# Antibody variants against a Chryseobacterium membrane-binding protein

A loop glutamate, flanked in space by aromatic side chains, is the most distinctive residue of this site on a membrane-binding protein from Chryseobacterium. The binder is an antibody Fv. All structures and the effects of all swaps are inferred from computational predictions, not measured.

Target, possibly one domain of the protein: MALKIKESELTCNRLDGGGVPIYYHNGSLFTGLVLRYYDTGELFCEEEYKEGYQEGWFRSYHKNGKKYTEYKAHNNVEYDGTYKKWDENGNLMASF

Starting design: VH: QVQLQESGPGLVKPSQTLSLTCSFSGFTFTFSRISVGWIRQPSGKGLEWLAYIRFYIEKSYNPSLKSRLTISKDTSKNQVSLKITSVTAADTAVYFCARSYDGVVVYWGQGTLVTVSS VL: DIQMTQSTSSLSASVGDRVTITCRASQRITRMLAWYQQKPGKAVKLLIYYASSLLSGVPSRFSGSGSGTDYTLTISSLQQEDFATYFCQQNFDDPLTFGQGTKLEIK

Structure prediction before any mutation:
């Protein structure tokens, strides 16, 4: 299982050539899962990282726990055809 | 290397439509958390966010100006454009193109001055 | 709309001084706050994002802190090139909003 941490435990001293953050944890490039939460405590998003770059899935959620958005990335670059967005009732609103 | 260049009319008469274009290079517009948008600054005053557009045609407008603003993109030309209708002297400002990630402006253009004067 | 307030519009300081610039949000923004530097005739520059993350290439004398509604930018030993106007900006919710700016001037 990849390391799970909150974004507040990460440091980001660099941006890639496109201006996307490169994350560190304890002085090393981060590999694992970054978690962010609504201020009320519900999970907002999960974001997979490898060696400081987004690698794998980004998934976000409505406060009610249903899927909000998702996409898959490699080396901070989003794959074509992987973006989806849902409303709070679980209806697909967009797919690209 | 990311580059942003604003193009605008310099001078616009009151009641006319102000049109601005941002030409950009050095990044792809295929990442859903990246947006390109517009921020303005009247002389000696603060910064005001106007609008942004994302890859999936998601747009966001400053609600205080929304009825007068139109943002659009031309992905084939790497351009984002803004129109402001019915301008007044209050629209005189330096207009910046802005490239953002999750709403943080990472790259700013140099700005272009637009003066609204009769 | 989330209002961002920089209560000090200008500050006078000398080279070598420790300078603190404050920014208050009208509601909690969960550290989704950036600091920018603006000099006449130059492009606006991002310094700090997510309240405390220092952008690569920005001198280490710059630091950011805060949580909830109260945030600060600190310059630990002011240099000649640091005289500029500094803006905070929240990226928690649309519309994106900026503080009014704090102009840092030579004493």
């Amino acid at each position: 299982m990849a390391l799970k941490i909150k974004e507040s435990e990460l440091t980001c001293n660099r941006l890639d050539g496109g201006g996307v953050p490169i994350y560190y944890h304890n002085g090393s490039l981060f590999t694992g899962l970054v978690l962010r939460y609504y201020d009320t405590g519900e999970l907002f998003c999960e974001e997979e990282y490898k060696e400081g770059y987004q690698e794998g899935w980004f998934r976000s959620y409505h406060k009610n726990g249903k899927k909000y958005t998702e996409y898959k990335a490699h080396n901070n670059v989003e794959y074509d055809g992987t973006y989806k967005k849902w409303d709070e009732n679980g209806n697909l609103m967009a797919s690209f | 290397q990311v580059q942003l260049q604003e193009s605008g009319p310099g001078l616009v008469k009151p009641s006319q439509t102000l049109s601005l274009t941002c030409s950009f290079s050095g990044f792809t517009f295929t990442f859903s958390r990246i947006s390109v948008g517009w921020i303005r600054q009247p002389s000696g005053k603060g910064l005001e966010w106007l609008a942004y557009i994302r890859f999936y045609i998601e747009k966001s407008y400053n609600p205080s100006l929304k009825s007068r603003l139109t943002i659009s993109k031309d992905t084939s030309k790497n351009q984002v454009s803004l129109k402001i209708t019915s301008v007044t002297a209050a629209d005189t400002a330096v207009y910046f193109c802005a490239r953002s990630y999750d709403g943080v402006v990472v790259y700013w253009g140099q700005g272009t001055l637009v003066t609204v004067s009769s | 709309d989330i209002q961002m307030t920089q209560s000090t519009s200008s500050l006078s300081a000398s080279v070598g001084d420790r300078v603190t610039i404050t920014c208050r949000a009208s509601q909690r923004i969960t550290r989704m706050l950036a600091w920018y530097q603006q000099k006449p005739g130059k492009a606006v520059k991002l310094l700090i994002y997510y309240a405390s993350s220092l952008l690569s290439g920005v001198p280490s004398r710059f630091s950011g802190s805060g949580s909830g509604t109260d945030y600060t930018l600190t310059i630990s030993s002011l240099q000649q090139e640091d005289f500029a106007t500094y803006f905070c900006q929240q990226n928690f919710d649309d519309p994106l909003t900026f503080g009014q700016g704090t102009k840092l001037e030579i004493k």

Heavy- and light-chain residues carry the prefixes H: and L:, and target residues, such as that glutamate, Glu78, have none. Numbering is sequential along each chain. Every mutant is built on the running best, initially the starting design, and only improvements are carried forward.

## The heavy-chain loops around Glu78, Glu47 and Gly19

The first swap is H:Val106 to Ile in CDR-H3, where valine grazes Leu15 and Gly19. With this swap, predicted binding comes out about equal to that of the running best. Isoleucine makes the same marginal contacts, so its extra carbon apparently adds little. Elsewhere, the salt bridge from H:Asp102 to Arg36 disappears.

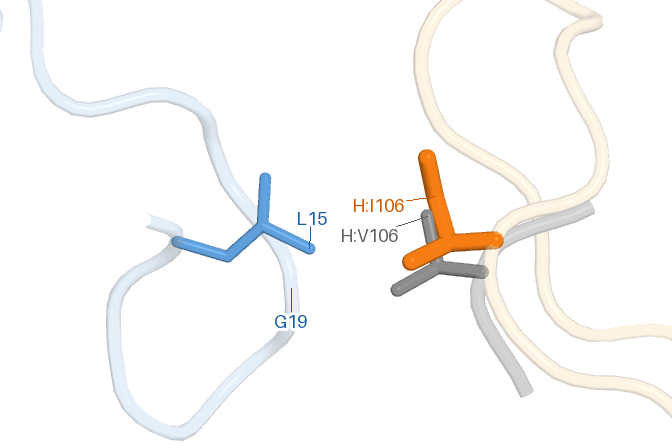
H:Val106 to Ile beside Leu15 and Gly19, with the old side chain gray, the new one orange and target residues blue. Throughout, dashed lines are the polar contacts of just the one model drawn; the text goes by what most predictions agree on, which may be fewer bonds.

The next mutant combines H:Tyr56 to Phe in CDR-H2 with H:Tyr107 to Gly in CDR-H3. H:Tyr56 hydrogen-bonds to Glu78 and lies against it, Tyr83 and Phe96, while H:Tyr107 rests on Gly19. Set against the running best, this variant is predicted to be a far weaker binder. No reliable bound arrangement emerges. Loss of the hydroxyl at H:56 or the ring at H:107 could be responsible.

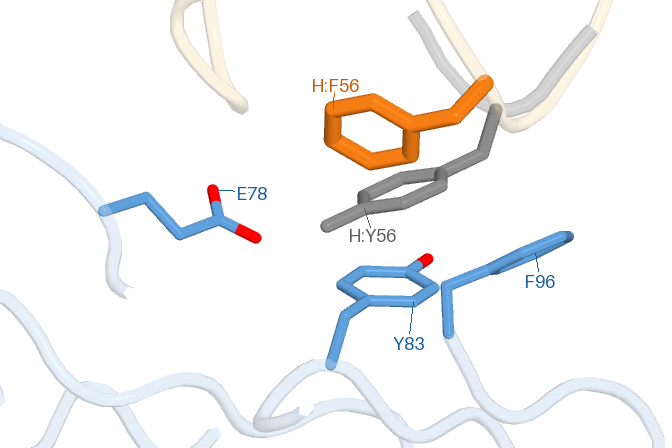
H:Tyr56 to Phe, laid onto the earlier design's pose, with Glu78, Tyr83 and Phe96.

H:Tyr56 to Asp replaces the same ring with a short acidic side chain. The computed call is far worse. The complex cannot be placed with confidence, but aspartate would plausibly both forfeit the aromatic packing and repel Glu78.

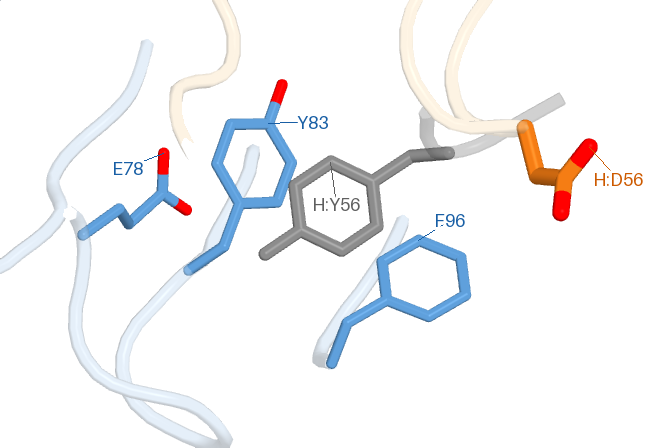
H:Tyr56 to Asp, superimposed on the earlier design's pose, with Glu78, Tyr83 and Phe96.

H:Ser32 to Ile alters a CDR-H1 residue that touches Tyr83 and hydrogen-bonds to Glu78 through backbone and side chain. With isoleucine, modelled binding comes out weaker than for the running best. The new contacts are uncertain. Isoleucine lacks the hydroxyl, and its branched bulk may crowd Glu78.

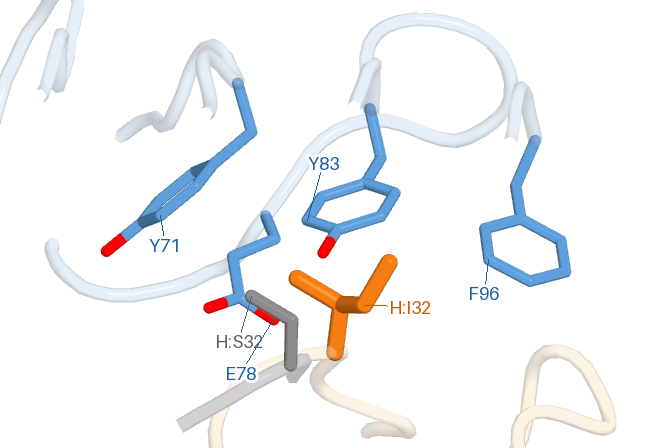
H:Ser32 to Ile among Tyr71, Glu78, Tyr83 and Phe96.

H:Phe31 to Leu and H:Arg33 to Lys come together in CDR-H1. The phenylalanine contacts Val20, Gln54, Tyr71 and Glu78. The arginine, though near the like-charged Arg36, forms a salt bridge with Glu47, lies against Phe58 and Tyr71, and hydrogen-bonds to Tyr71. The variant is predicted to bind about as well as the running best. Leucine keeps the old partners and adds Asn76 and Val77, while H:Thr30 gains contact with Val77 and a backbone hydrogen bond to Glu78. Lysine loses Tyr71 but retains Glu47 and Phe58. A positive charge may therefore suffice at H:33, although the swaps could offset each other.

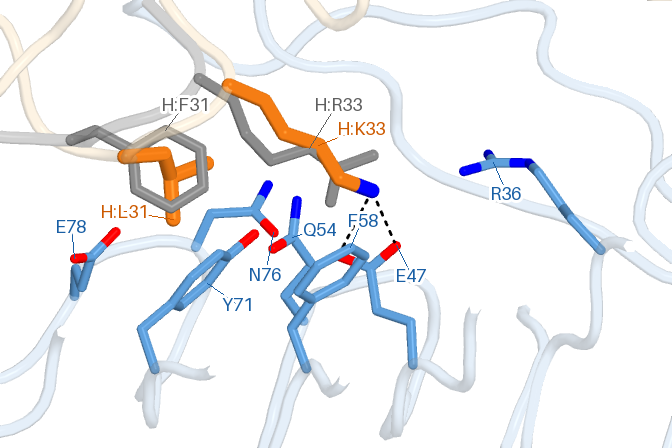
H:Phe31 to Leu and H:Arg33 to Lys, with target residues including Glu47, Phe58, Tyr71 and Glu78.

H:Tyr56 to Met exchanges the ring beside Glu78, Tyr83 and Phe96 for a flexible, nonpolar chain. The predicted call is worse, and the binding geometry is unresolved. Methionine probably replaces neither the flat aromatic face nor its hydrogen bond, though it avoids the charge that may make aspartate more damaging.

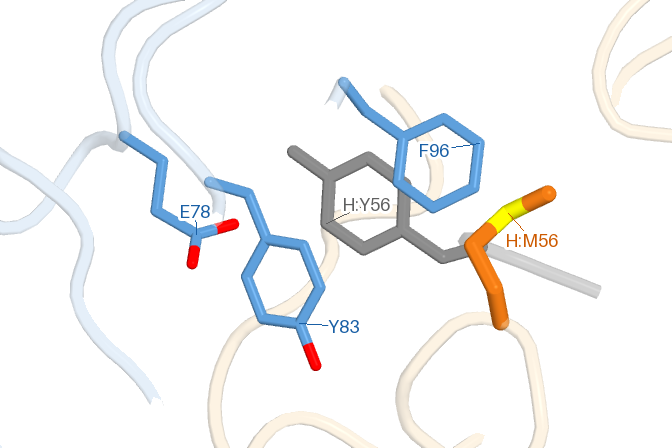
H:Tyr56 to Met next to Glu78, Tyr83 and Phe96.

H:Arg33 to Met puts a neutral chain in the position that meets Glu47, Phe58 and Tyr71. With methionine, computed binding comes out far weaker than for the running best. There is no dependable model of the contacts, but the contrast with lysine suggests that nonpolar packing cannot replace the salt bridge.

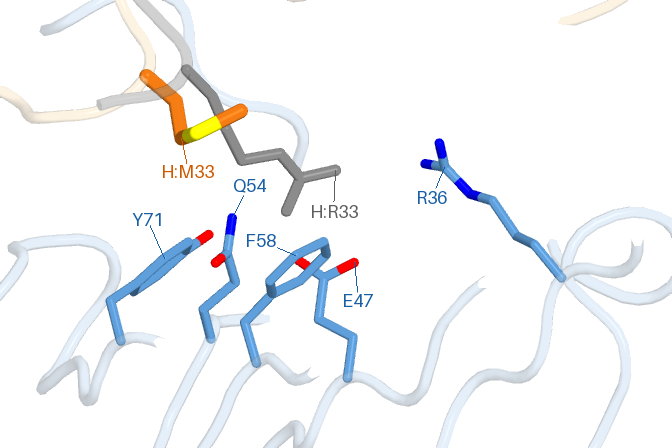
H:Arg33 to Met, laid onto the earlier design's pose, near Arg36, Glu47, Phe58 and Tyr71.

H:Asp102 to Glu lengthens the CDR-H3 side chain that pairs with Arg36. This variant is expected to be a weaker binder than the running best, and its placement is uncertain. Since the charge is unchanged, the extra reach or flexibility may be the cause.

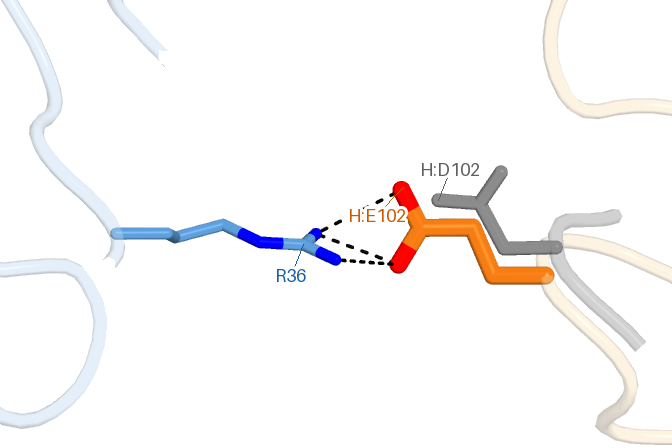
H:Asp102 to Glu beside Arg36.

H:Phe31 to Thr puts a small polar residue where the ring meets Val20, Gln54, Tyr71 and Glu78. The computed call is better, and this mutant becomes the running best. Threonine hydrogen-bonds to Glu78, H:Thr30 engages Val77 and the Glu78 backbone, and the L:Gly68 backbone bonds to Asp39. Polar links are lost from H:Tyr101 to Gln54, H:Asp102 to Arg36 and L:Ser56 to Asn13. A closer polar fit to the Glu78 loop is a plausible reason. The H:Thr30 contacts alone may not be enough, as they also appear in the leucine and lysine mutant.

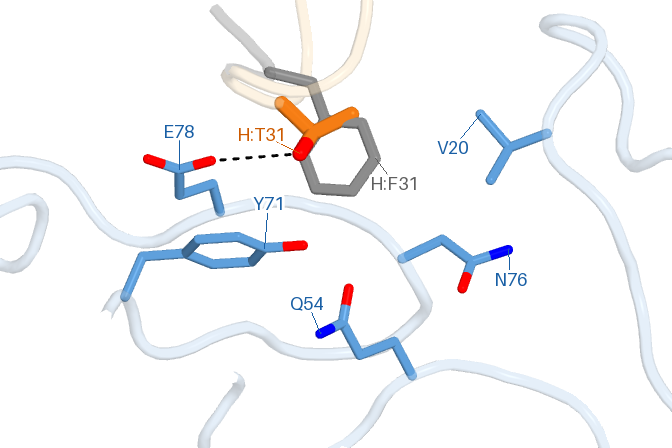
H:Phe31 to Thr with Val20, Gln54, Tyr71, Asn76 and Glu78.

## The rim and the charged contacts

H:Ile57 to Asp changes a CDR-H2 residue that has no persistent contact with the target. With aspartate, predicted binding comes out stronger than for the running best, and the swap is carried forward alongside H:Thr31. Aspartate finds no lasting partner either, and the L:Gly68 bond to Asp39 is lost. The contacts do not explain the gain.

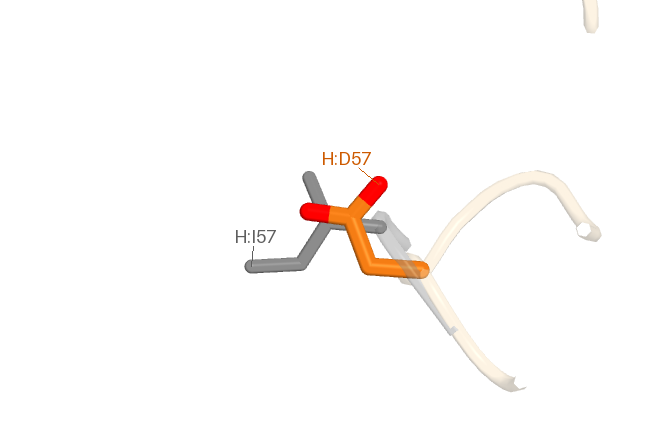
H:Ile57 to Asp, with no target residue near enough to draw.

H:Arg33 to His places a short ring at the position facing Glu47, Phe58 and Tyr71. Set against the running best, the variant is modelled as a far weaker binder, with no trustworthy bound structure. Histidine is mostly uncharged at neutral pH and probably cannot sustain the salt bridge.

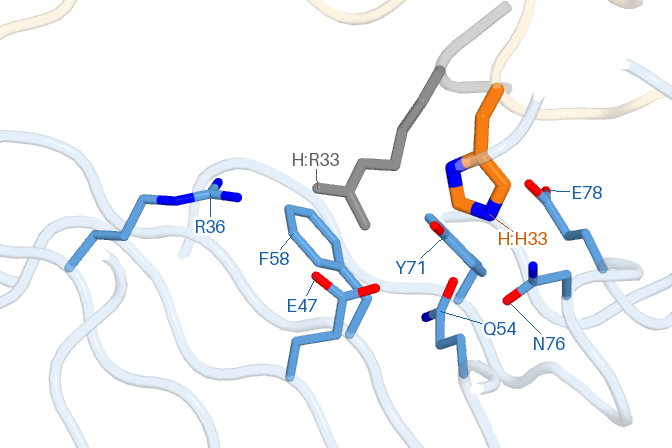
H:Arg33 to His, superimposed on the earlier design's pose, near Arg36, Glu47, Phe58 and Tyr71.

H:Tyr107 to Thr removes the ring resting on Gly19. The predicted call is no appreciable difference, so tyrosine stays. Threonine does not consistently reach the target. Contacts form from H:Ile34 to Gly18, H:Val106 to Leu15 and L:Ser56 to Arg14, while H:Phe27 leaves Gly18 and H:Thr31 loses hydrogen bonds to Tyr71 and Glu78. The ring appears replaceable here, perhaps because nearby packing compensates, though glycine need not be equally tolerated.

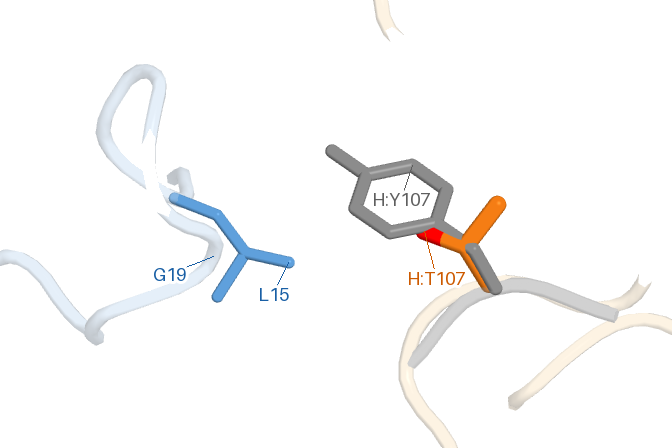
H:Tyr107 to Thr beside Leu15 and Gly19.

H:Phe55 to Lys in CDR-H2 is paired with H:Val106 to Ile. The phenylalanine has no stable target partner, and the valine only brushes Leu15 and Gly19. With both swaps, computed binding comes out far stronger, and both enter the running best. Lysine lies against Glu78, while isoleucine remains marginal. Hydrogen bonds from H:Thr31 to Glu78 and H:Arg33 to Tyr71 drop out. Because isoleucine alone makes little difference in the starting design, lysine is the likelier contributor, though it is not tested alone. Its charge may complement Glu78 even without a modelled salt bridge.

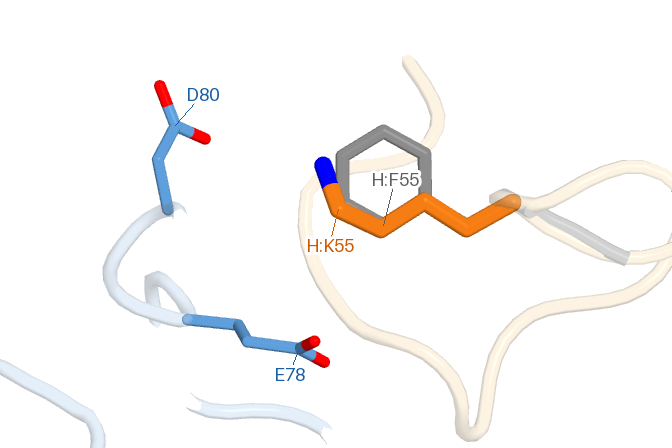
H:Phe55 to Lys near Glu78 and Asp80.

L:Leu55 to Glu introduces a charge in CDR-L2, where leucine skims Leu15. The variant is predicted to be roughly equivalent to the running best and is not kept. Glutamate lightly contacts Asn13 and Leu15, suggesting a position too peripheral to discriminate between these side chains.

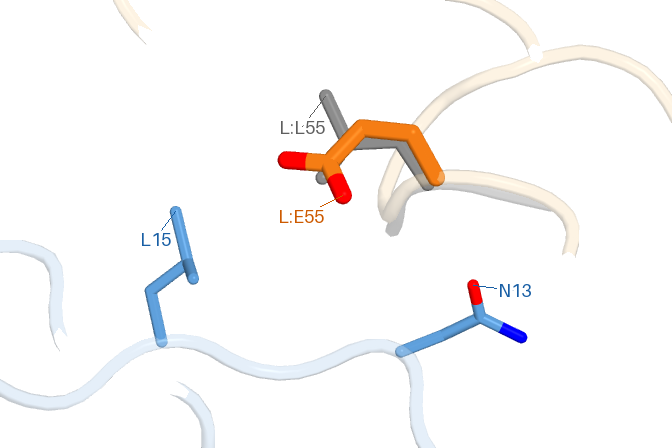
L:Leu55 to Glu beside Asn13 and Leu15.

H:Arg33 to Gln substitutes a neutral amide for the residue that bridges to Glu47 and leans on Phe58 and Tyr71. The computed call is worse. Glutamine keeps the aromatic contacts but loses the salt bridge. Elsewhere, H:Thr30 leaves Val77 and L:Arg28 loses its packing and salt bridge with Asp39, while H:Ser32 meets Tyr71, L:Gln27 bonds to Asp39 and L:Arg31 touches Ser8. These shifts complicate the reading, but the missing charge is a reason consistent with every H:33 variant.

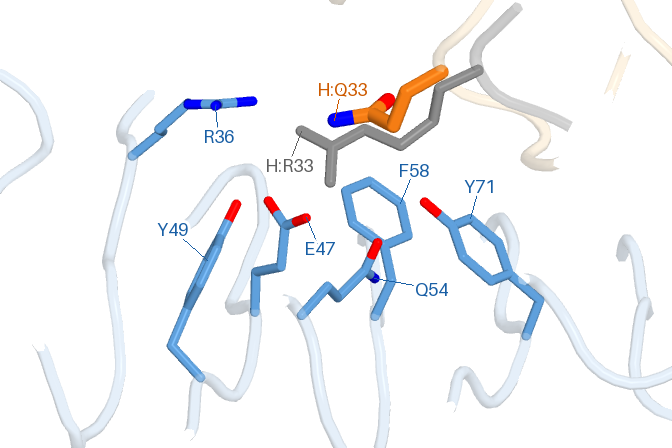
H:Arg33 to Gln, with target residues including Arg36, Glu47, Phe58 and Tyr71.

H:Glu58 to Ser shortens a CDR-H2 residue that hydrogen-bonds to Tyr83 and forms a salt bridge with Lys85. With serine, predicted binding comes out weaker than for the running best. Serine holds neither partner, and L:Tyr49 loses its packing against Cys12. The position probably needs glutamate's reach, its charge or both.

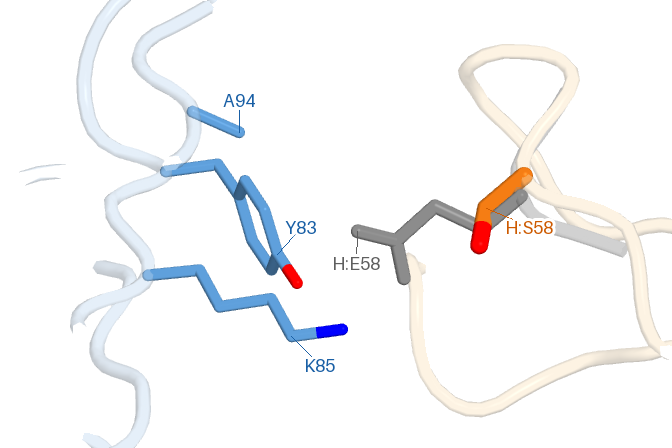
H:Glu58 to Ser with Tyr83, Lys85 and Ala94.

## The interface as a whole

The overall best design carries H:Phe31 to Thr, H:Phe55 to Lys, H:Ile57 to Asp and H:Val106 to Ile. It is predicted to bind far more strongly than the start, with a confidently modelled interface.

Final design: VH: QVQLQESGPGLVKPSQTLSLTCSFSGFTFTTSRISVGWIRQPSGKGLEWLAYIRKYDEKSYNPSLKSRLTISKDTSKNQVSLKITSVTAADTAVYFCARSYDGVVIYWGQGTLVTVSS VL: DIQMTQSTSSLSASVGDRVTITCRASQRITRMLAWYQQKPGKAVKLLIYYASSLLSGVPSRFSGSGSGTDYTLTISSLQQEDFATYFCQQNFDDPLTFGQGTKLEIK

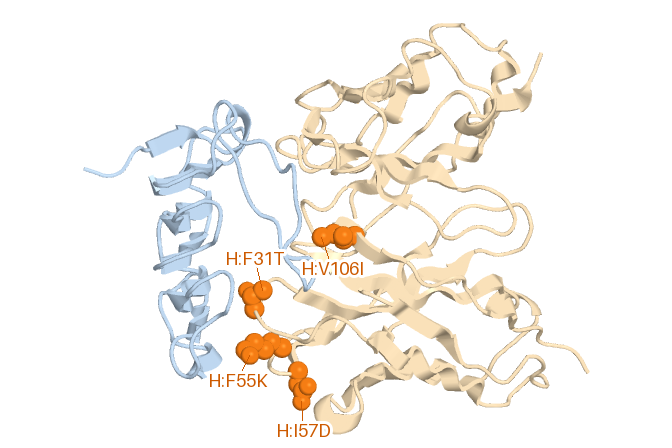
The final complex, with the target pale blue, the binder pale orange and side chains that differ from the start as orange spheres.

The predictions favor a binder that surrounds Glu78 with polar groups from CDR-H1 and CDR-H2. This means backbone pairing at H:30, small hydroxyl-bearing residues at H:31 and H:32, probably lysine at H:55, and a tyrosine at H:56 that also lies against Tyr83 and Phe96. They also favor matched charges: a long, positive side chain at H:33 for Glu47, glutamate at H:58 for Lys85, and aspartate rather than glutamate at H:102 for Arg36. Aspartate is preferred to isoleucine at H:57 for reasons that remain unclear.

CDR-H3 covers the stretch from Gly18 to Pro21, and the light chain adds contacts around Cys12 and Asp39, while H:106, H:107 and L:55 show some latitude. The changes the predictions argue against are neutralizing H:33, placing nonpolar bulk at H:32, trimming H:58 to serine, and replacing H:Tyr56, especially with an acid beside Glu78.